The target is bacillithiol system protein YtxJ from Bacillales.

Target sequence: MAQWRELTSLQDWKEVLEQSGDRPVLVFKHSTQCPVSAKAWEESQAYTNGEPRQDVSYVWVKVIEHRDVSNQIAQDLDVRHQSPQAILIKNGQQVWNTSHWHIKQEVLKDVLEQQ

Starting nanobody, numbered sequentially along the chain: QVQLVETGGGLVQPGGSLRLSCTASGYTIGDYPSNWVRQAPGKGLEWLSGIEAGGDKTYYVDSVKGRFTISRDNAKNTLYLQMNSLQPDDTAVYFCARLPGPDDPYPDNLYWGQGTQVTVSS

The predicted pose of the binder on its target:
Amino acid sequence: MAQWRELTSLQDWKEVLEQSGDRPVLVFKHSTQCPVSAKAWEESQAYTNGEPRQDVSYVWVKVIEHRDVSNQIAQDLDVRHQSPQAILIKNGQQVWNTSHWHIKQEVLKDVLEQQ
Amino acid sequence: QVQLVETGGGLVQPGGSLRLSCTASGYTIGDYPSNWVRQAPGKGLEWLSGIEAGGDKTYYVDSVKGRFTISRDNAKNTLYLQMNSLQPDDTAVYFCARLPGPDDPYPDNLYWGQGTQVTVSS
């Protein structure tokens, strides 16, 4: 199992981005008002409640409540904002992303096992 | 102005079928991903099914796979949900929703219809 860390400030994001040089980071952008996002979040938690990669940091952000953080993530990674969105980061750069109903437990497992 | 209008709800017996329609105006329905969601009494919104923009690919939550079919008729600018083998726990208000397309500047905002009531009761 692995735990998700919520990002609630720009400083939280800065720390995570800097740490991405040491270990990969999987970011989940969540809209608390969107049922597509709720399903994708459920799928993502199913992955981390199973047998997730333990050498990855799992972080998430509420895109409406913490829009400043969500916008900064998009700017720093040069990834067009979507919600829900999953982004894999290595060395301060995104290496893979997907969105909406494509965020499934088995997709996360496959991409993380290939890294 | 983007508008979505759901129709086709009603009262049906368990095991029955309904076909819901969602007519779009203000945009071309095939240009954006489209969804069906529902809200059962006292519950939050549940995503059920989606269909790609311009494409044939469809997606379903496990609880409706094999029973519900999403489709789109671009000539009528209309999204459909065929619902078979309905059970009482399918009772809900059903909404269609448009996801943002690749050209939208802010993809957090879904466009929603007003909903249509489906009641499954003996």

All structures and mutation effects here come from computational prediction, and none has been measured.

## Mutant 1: p.Pro107Gln

Looking at p.Pro107Gln, the predicted call is essentially no change in binding. In the binder's CDR3 loop, Pro107 rests against target His81. Glutamine finds no steady partner, and binder Asp108 loses its hydrogen bond to target Ser83. These contacts seem to count for little at this stage. The starting sequence remains the working design.

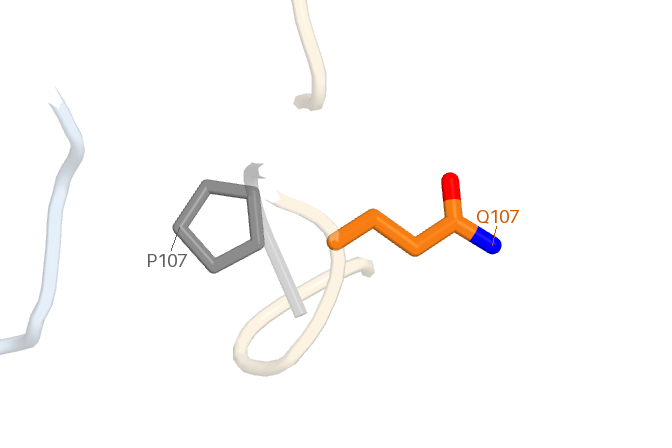
Close-up of p.Pro107Gln with the old binder laid onto the new pose, old side chain gray and new orange; target residues, blue in close-ups, are too distant to appear here. Throughout, dashed lines are the polar contacts of just the one model drawn; the text goes by what most predictions agree on, which may be fewer bonds.

## Mutant 2: p.Ile51Pro

Carrying p.Ile51Pro, the modelled complex appears less stable than the working design. Ile51 in CDR2 only grazes target Trp101, yet the mutant cannot be placed on the target with confidence. Proline restricts the backbone and removes an amide hydrogen, so it may distort the strand leading into the loop. Ile51 stays.

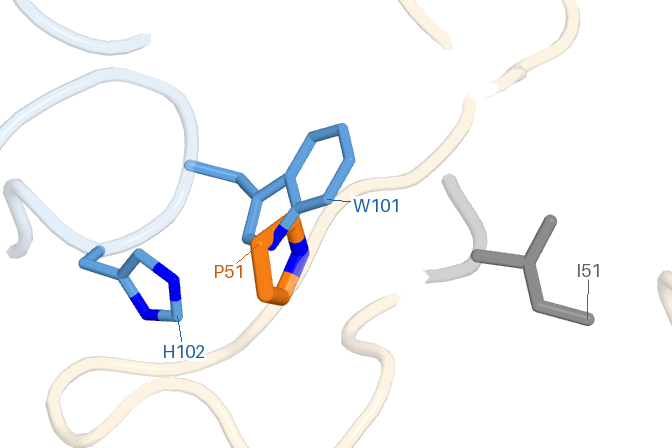
The p.Ile51Pro mutant laid onto the earlier design's pose, with target Trp101 and His102.

## Mutant 3: p.Pro33Leu

Predicted binding change for p.Pro33Leu: a large increase. Pro33 in CDR1 contacts target Trp101, while leucine reaches His100 as well. Binder Glu52 gains a hydrogen bond to Trp101 and binder Asp108 settles against target Val63 and Ile64, although framework Trp47 loses target Lys39. The longer nonpolar side chain probably covers the aromatic patch better and helps seat the other loops. This mutant becomes the working design.

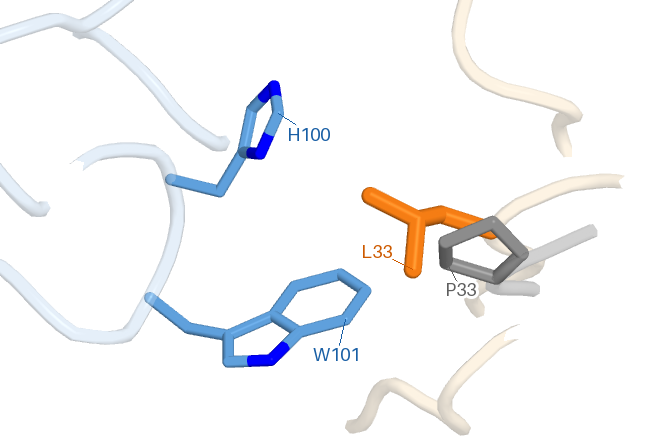
The p.Pro33Leu mutation beside target His100 and Trp101.

## Mutant 4: p.Asp108Trp

With p.Asp108Trp, interaction with the target is expected to be disfavoured. Asp108 in CDR3 forms a salt bridge with target Arg67 and hydrogen bonds to target His81 and Ser83. Tryptophan keeps the packing against target Val63 and Ile64 and leans on Arg67, but loses those polar bonds. Added contacts from binder Trp47 to target Lys39 and from binder Leu99 to target Val36 apparently cannot compensate. Asp108 is retained.

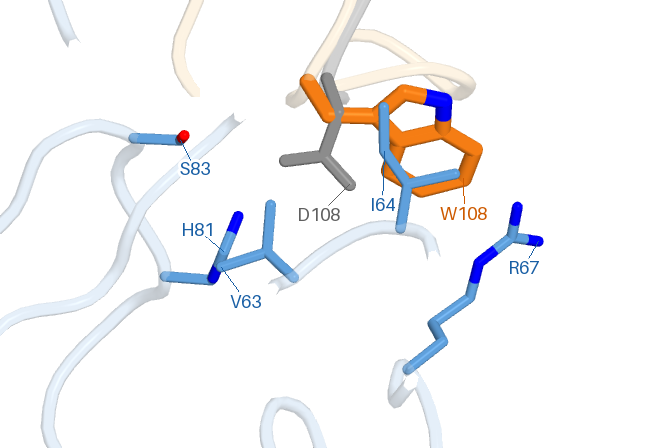
The p.Asp108Trp mutation among target Val63, Ile64, Arg67, His81 and Ser83.

## Mutant 5: p.Asp108Gln

For p.Asp108Gln, the predicted call is sharply reduced binding. Glutamine merely brushes target Ile64 and Arg67, making neither the aspartate's salt bridge nor its hydrogen bonds. Binder Glu52 also loses its bond to target Trp101, and binder Pro107 leaves target His81. Polarity alone seems insufficient: glutamine lacks both the charge of aspartate and the broad surface that may have softened the loss with tryptophan. The working design is unchanged.

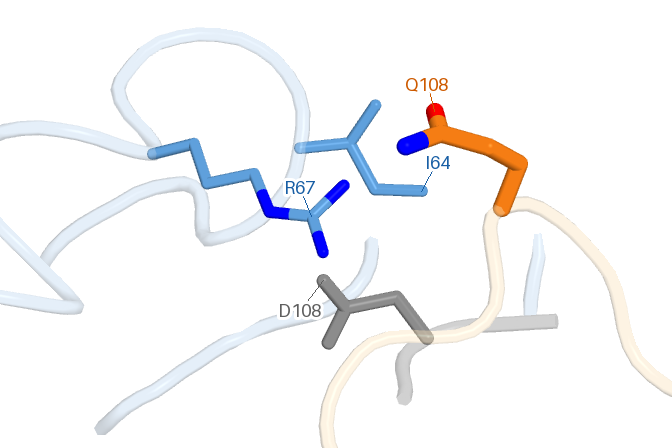
The p.Asp108Gln mutation near target Ile64 and Arg67, with the old binder laid onto the new pose.

## Mutant 6: p.Tyr106Asp

Carrying p.Tyr106Asp, the modelled complex appears far more stable than the working design. Tyr106 in CDR3 has no lasting target contact, whereas aspartate forms a salt bridge with target Arg67. Arginine's broad, positively charged head can engage several partners, which likely lets binder Asp106 and Asp108 share it. Binder Trp47 also regains target Lys39, and binder Leu99 meets target Val36. Asp106 joins Leu33 in the working design.

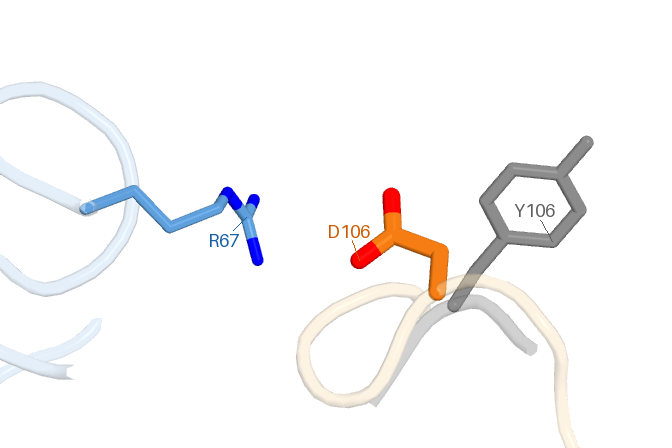
The p.Tyr106Asp mutation beside target Arg67.

## Mutant 7: p.Pro107Leu

Computed binding change for p.Pro107Leu: a large decrease. Leucine still lies against target His81 and adds a backbone hydrogen bond to target Ser83. However, its neighbour Asp106 loses the salt bridge to target Arg67, and binder Asp108 stops packing against His81 while gaining a backbone bond to target Ser31. Proline may hold the loop in a shape that presents Asp106, which would explain why glutamine is tolerated in the starting sequence, where that bridge is absent. Pro107 stays.

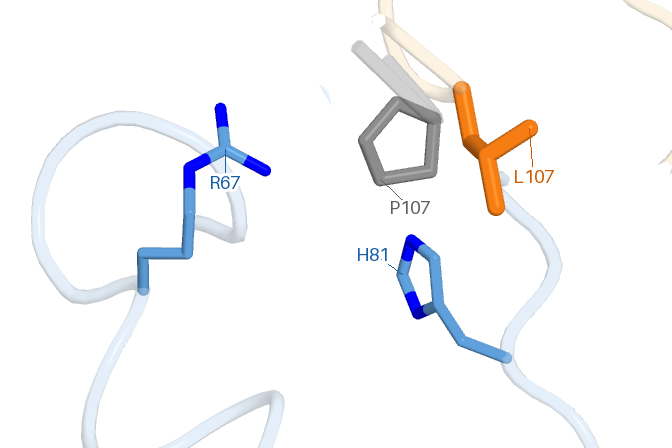
The p.Pro107Leu mutation with target Arg67 and His81.

## Mutant 8: p.Ser34Leu

With p.Ser34Leu, interaction with the target is predicted to be strongly disfavoured. Either side chain at this CDR1 position only skims target Trp101, and the changes occur elsewhere. Binder Leu33, Leu99 and Asp106 lose target His100, Val36 and Arg67, respectively, while CDR3 picks up contacts with target Ser31, Gln33 and Pro35. The extra bulk may push the binder's loops into a less suitable arrangement. Ser34 is kept.

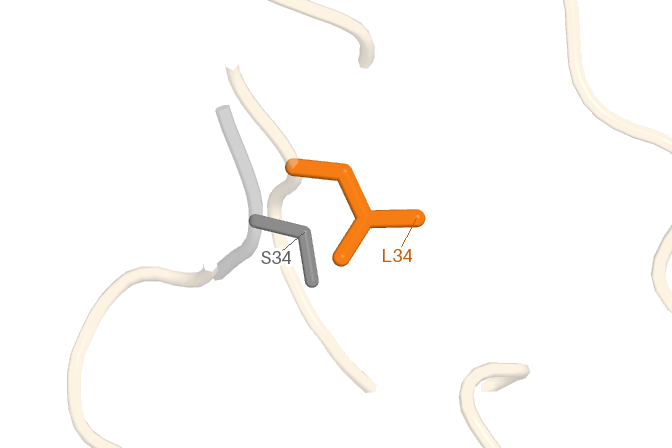
The p.Ser34Leu mutation, with no target residue near enough to be drawn.

## Mutant 9: p.Asp108Gly

Looking at p.Asp108Gly, the predicted call is much weaker binding. Removing the side chain removes its packing, its salt bridge to target Arg67 and its hydrogen bonds to target His81 and Ser83. Glycine makes a backbone bond to target Ser31 and binder Pro107 moves against Arg67, but these look like poor substitutes. Even with Asp106 present, the working design appears to need Asp108, and keeps it.

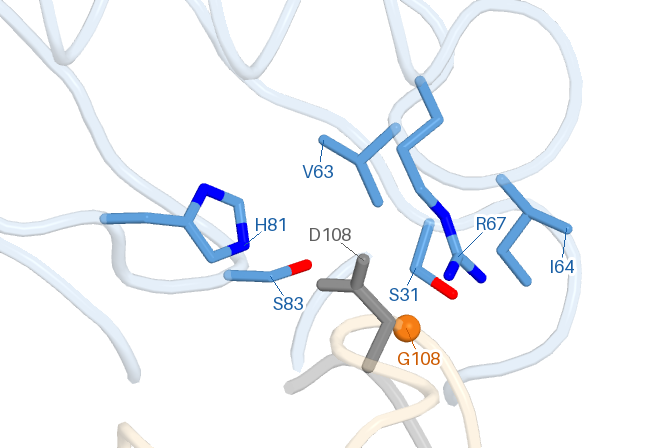
The p.Asp108Gly mutation with target Ser31, Val63, Ile64, Arg67, His81 and Ser83.

## Mutant 10: p.Tyr59Arg

Carrying p.Tyr59Arg, the complex is modelled as far less stable than the working design. Tyr59 in CDR2 lies against target Trp101 and His102. Arginine keeps Trp101 and hydrogen bonds to its backbone, but also brings a positive charge up against target Lys104. Repulsion is a plausible cause, perhaps compounded by binder Glu52 losing its bond to Trp101 and binder Leu99 losing target Val36 and Trp101. Tyr59 stays.

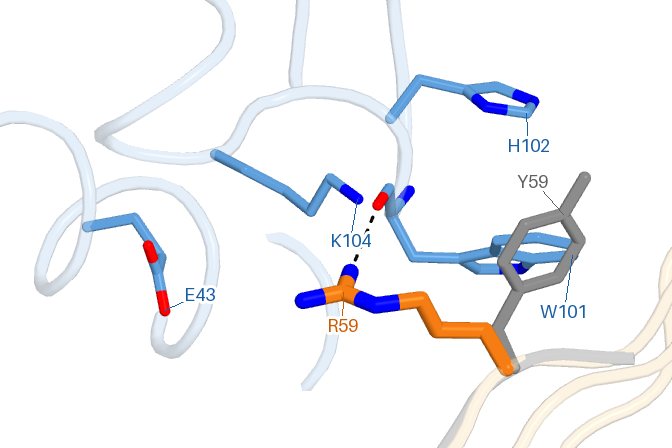
The p.Tyr59Arg mutation with target Glu43, Trp101, His102 and Lys104.

## Mutant 11: p.Tyr59Asn

Predicted binding change for p.Tyr59Asn: essentially none. Asparagine holds on to target Trp101 and gives up His102, while binder Glu52 gains packing against Trp101. An aromatic ring therefore seems dispensable here, suggesting that arginine's problem is its charge or length. With no clear gain, the working design keeps Tyr59.

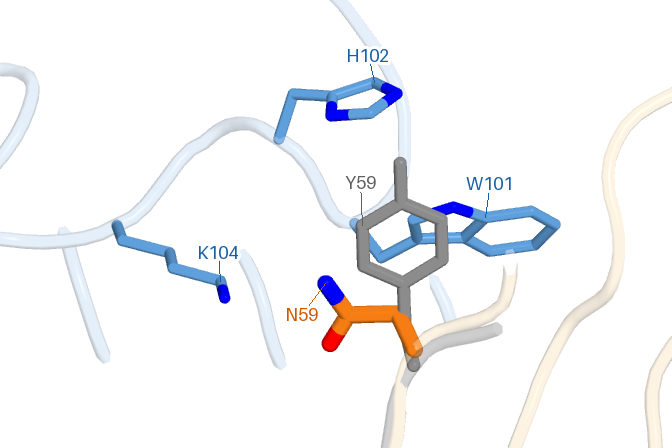
The p.Tyr59Asn mutation near target Trp101, His102 and Lys104.

## Mutant 12: p.Asn35Val

With p.Asn35Val, interaction with the target is expected to be favoured. Asn35 in CDR1 makes only glancing contact with target Val36 and Trp101. Valine packs against Trp101, while binder Leu99 gives up its own contact with that residue. A compact nonpolar side chain probably suits the indole ring better than a polar amide does. Val35 is carried forward with Leu33 and Asp106.

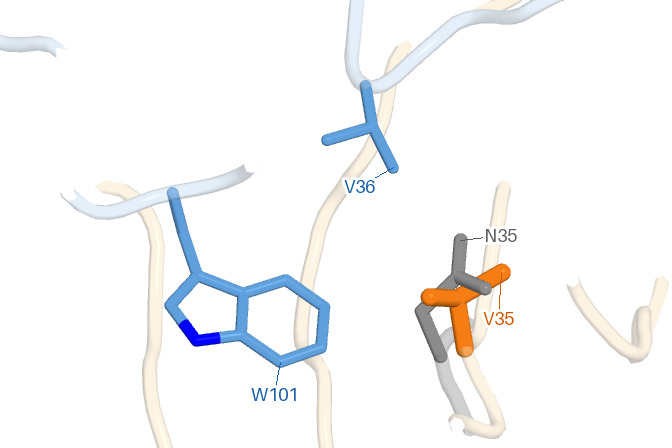
The p.Asn35Val mutation beside target Val36 and Trp101.

## Mutant 13: p.Leu99Val

For p.Leu99Val, the predicted call is greatly reduced binding. Leu99 in CDR3 spans target Val36 and His100, but the shorter valine reaches only His100. Binder Asp106 also loses its salt bridge to target Arg67, as binder Asp108 and Leu110 gain contacts with target Ser31 and Pro35. The same pattern accompanies p.Pro107Leu and p.Ser34Leu, suggesting a shared, unfavourable shift of CDR3. Leu99 is retained.

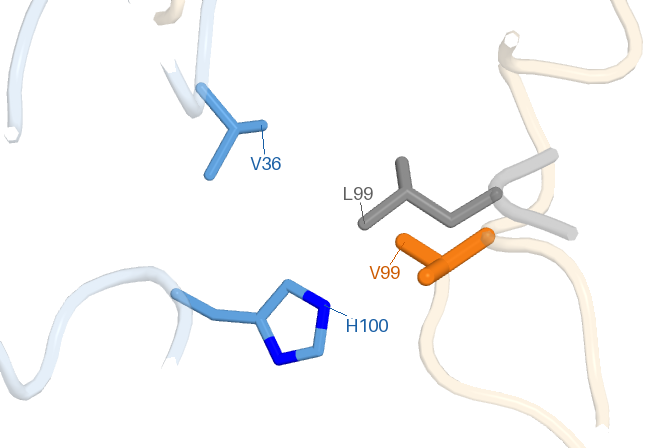
The p.Leu99Val mutation with target Val36 and His100.

## Mutant 14: p.Glu52Ser

Carrying p.Glu52Ser, the computed complex appears less stable than the working design. By this stage Glu52 in CDR2 sits only at the edge of target Trp101 and His102, and serine makes no persistent contact at all. Glutamate hydrogen bonds to these residues in earlier designs, so its reach or charge may still help, though the present contacts do not explain the loss. Glu52 stays.

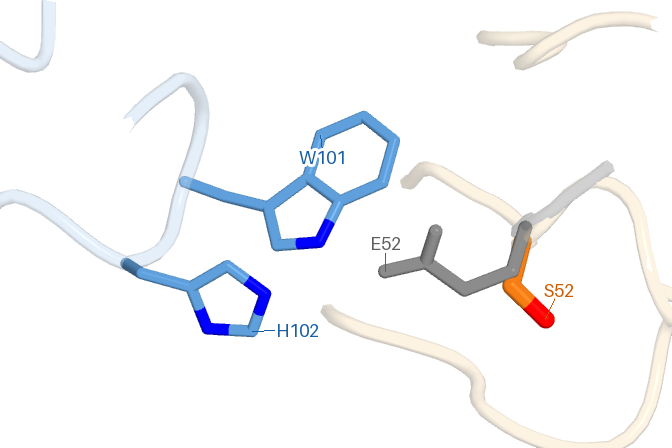
The p.Glu52Ser mutation near target Trp101 and His102.

## Mutant 15: p.Ile51Ala

Computed binding change for p.Ile51Ala: none to speak of. Alanine, like isoleucine, hardly meets target Trp101, and neighbouring binder Glu52 gains some packing there. Since trimming the side chain is tolerated, the penalty for proline more likely comes from its effect on the backbone. The working design keeps Ile51.

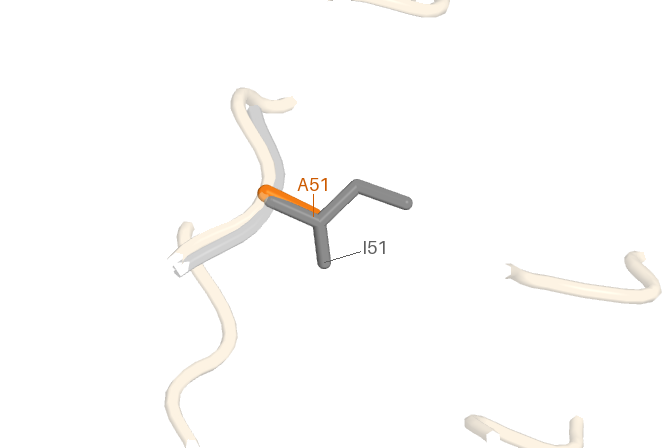
The p.Ile51Ala mutation, with no target residue close enough to show.

## Mutant 16: p.Ser34Phe

With p.Ser34Phe, interaction with the target is predicted to be disfavoured. Phenylalanine engages target Trp101 no better than serine does. Binder Glu52 gains packing against Trp101, but binder Leu99 loses target Val36, as it does with leucine at position 34. Bulk here again seems to disturb nearby residues without making useful contact of its own. Ser34 remains.

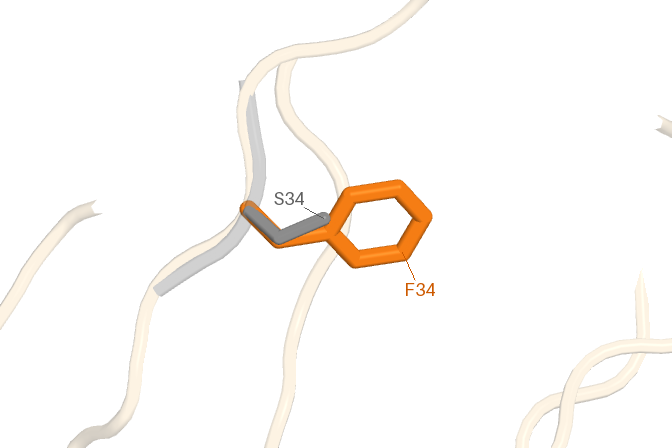
The p.Ser34Phe mutation, with the target's residues too distant to be drawn.

## Mutant 17: p.Leu33Trp

Looking at p.Leu33Trp, the predicted call is reduced binding. Tryptophan contacts target His100 and Trp101 just as leucine does, but binder Leu99 loses target Val36 and His100. The large ring may crowd CDR3 away from the patch they share, making leucine a better size than either proline or tryptophan. Leu33 is kept.

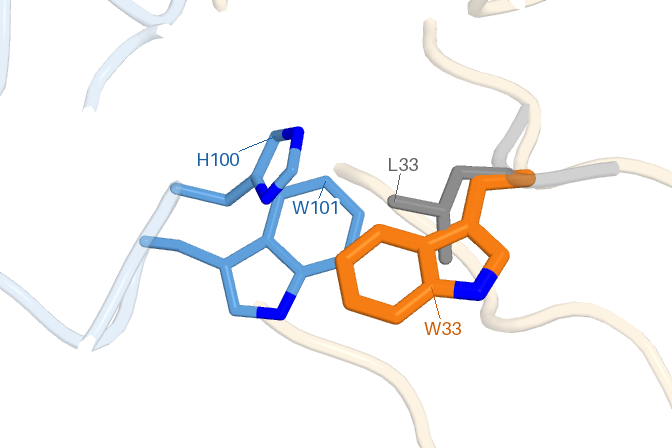
The p.Leu33Trp mutation beside target His100 and Trp101.

## Final design

The best design of the series carries p.Pro33Leu/p.Asn35Val/p.Tyr106Asp. It is predicted to bind far better than the start, and its interface is modelled with confidence.

Final sequence: QVQLVETGGGLVQPGGSLRLSCTASGYTIGDYLSVWVRQAPGKGLEWLSGIEAGGDKTYYVDSVKGRFTISRDNAKNTLYLQMNSLQPDDTAVYFCARLPGPDDPDPDNLYWGQGTQVTVSS

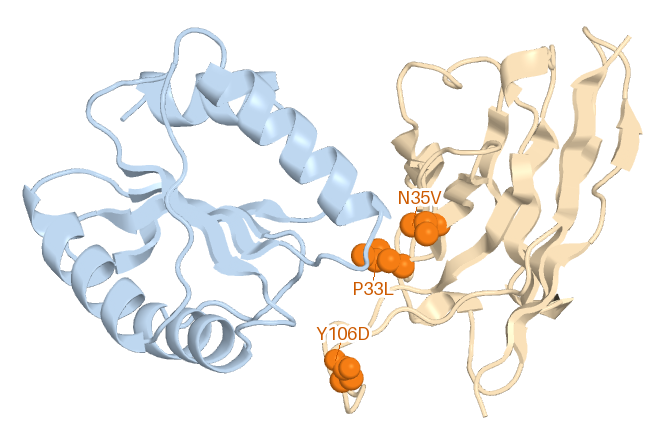
The whole final complex, with the target pale blue, the binder pale orange and side chains that differ from the start as orange spheres.

## What the target wants

The predictions favour a binder that offers negative charge to target Arg67 and well-sized nonpolar side chains to target His100 and Trp101. Binder Asp106 and Asp108 supply the charge, with Asp108 also bonding to target His81 and Ser83, and the intervening Pro107 probably keeps them aligned. Binder Leu33, Val35 and Leu99 cover the aromatic patch, with Leu99 long enough to reach target Val36. Binder Val37, Leu45, Trp47 and Trp112 surround target Pro35, and binder Leu110 meets target Cys34, although no mutant tests these positions.

On the binder, the predictions argue against replacing Asp108, shortening Leu99 or Glu52, adding bulk at 34, or placing tryptophan at 33, proline at 51 or leucine at 107. Position 59 accepts neutral tyrosine or asparagine, but arginine there, close to target Lys104, is best avoided.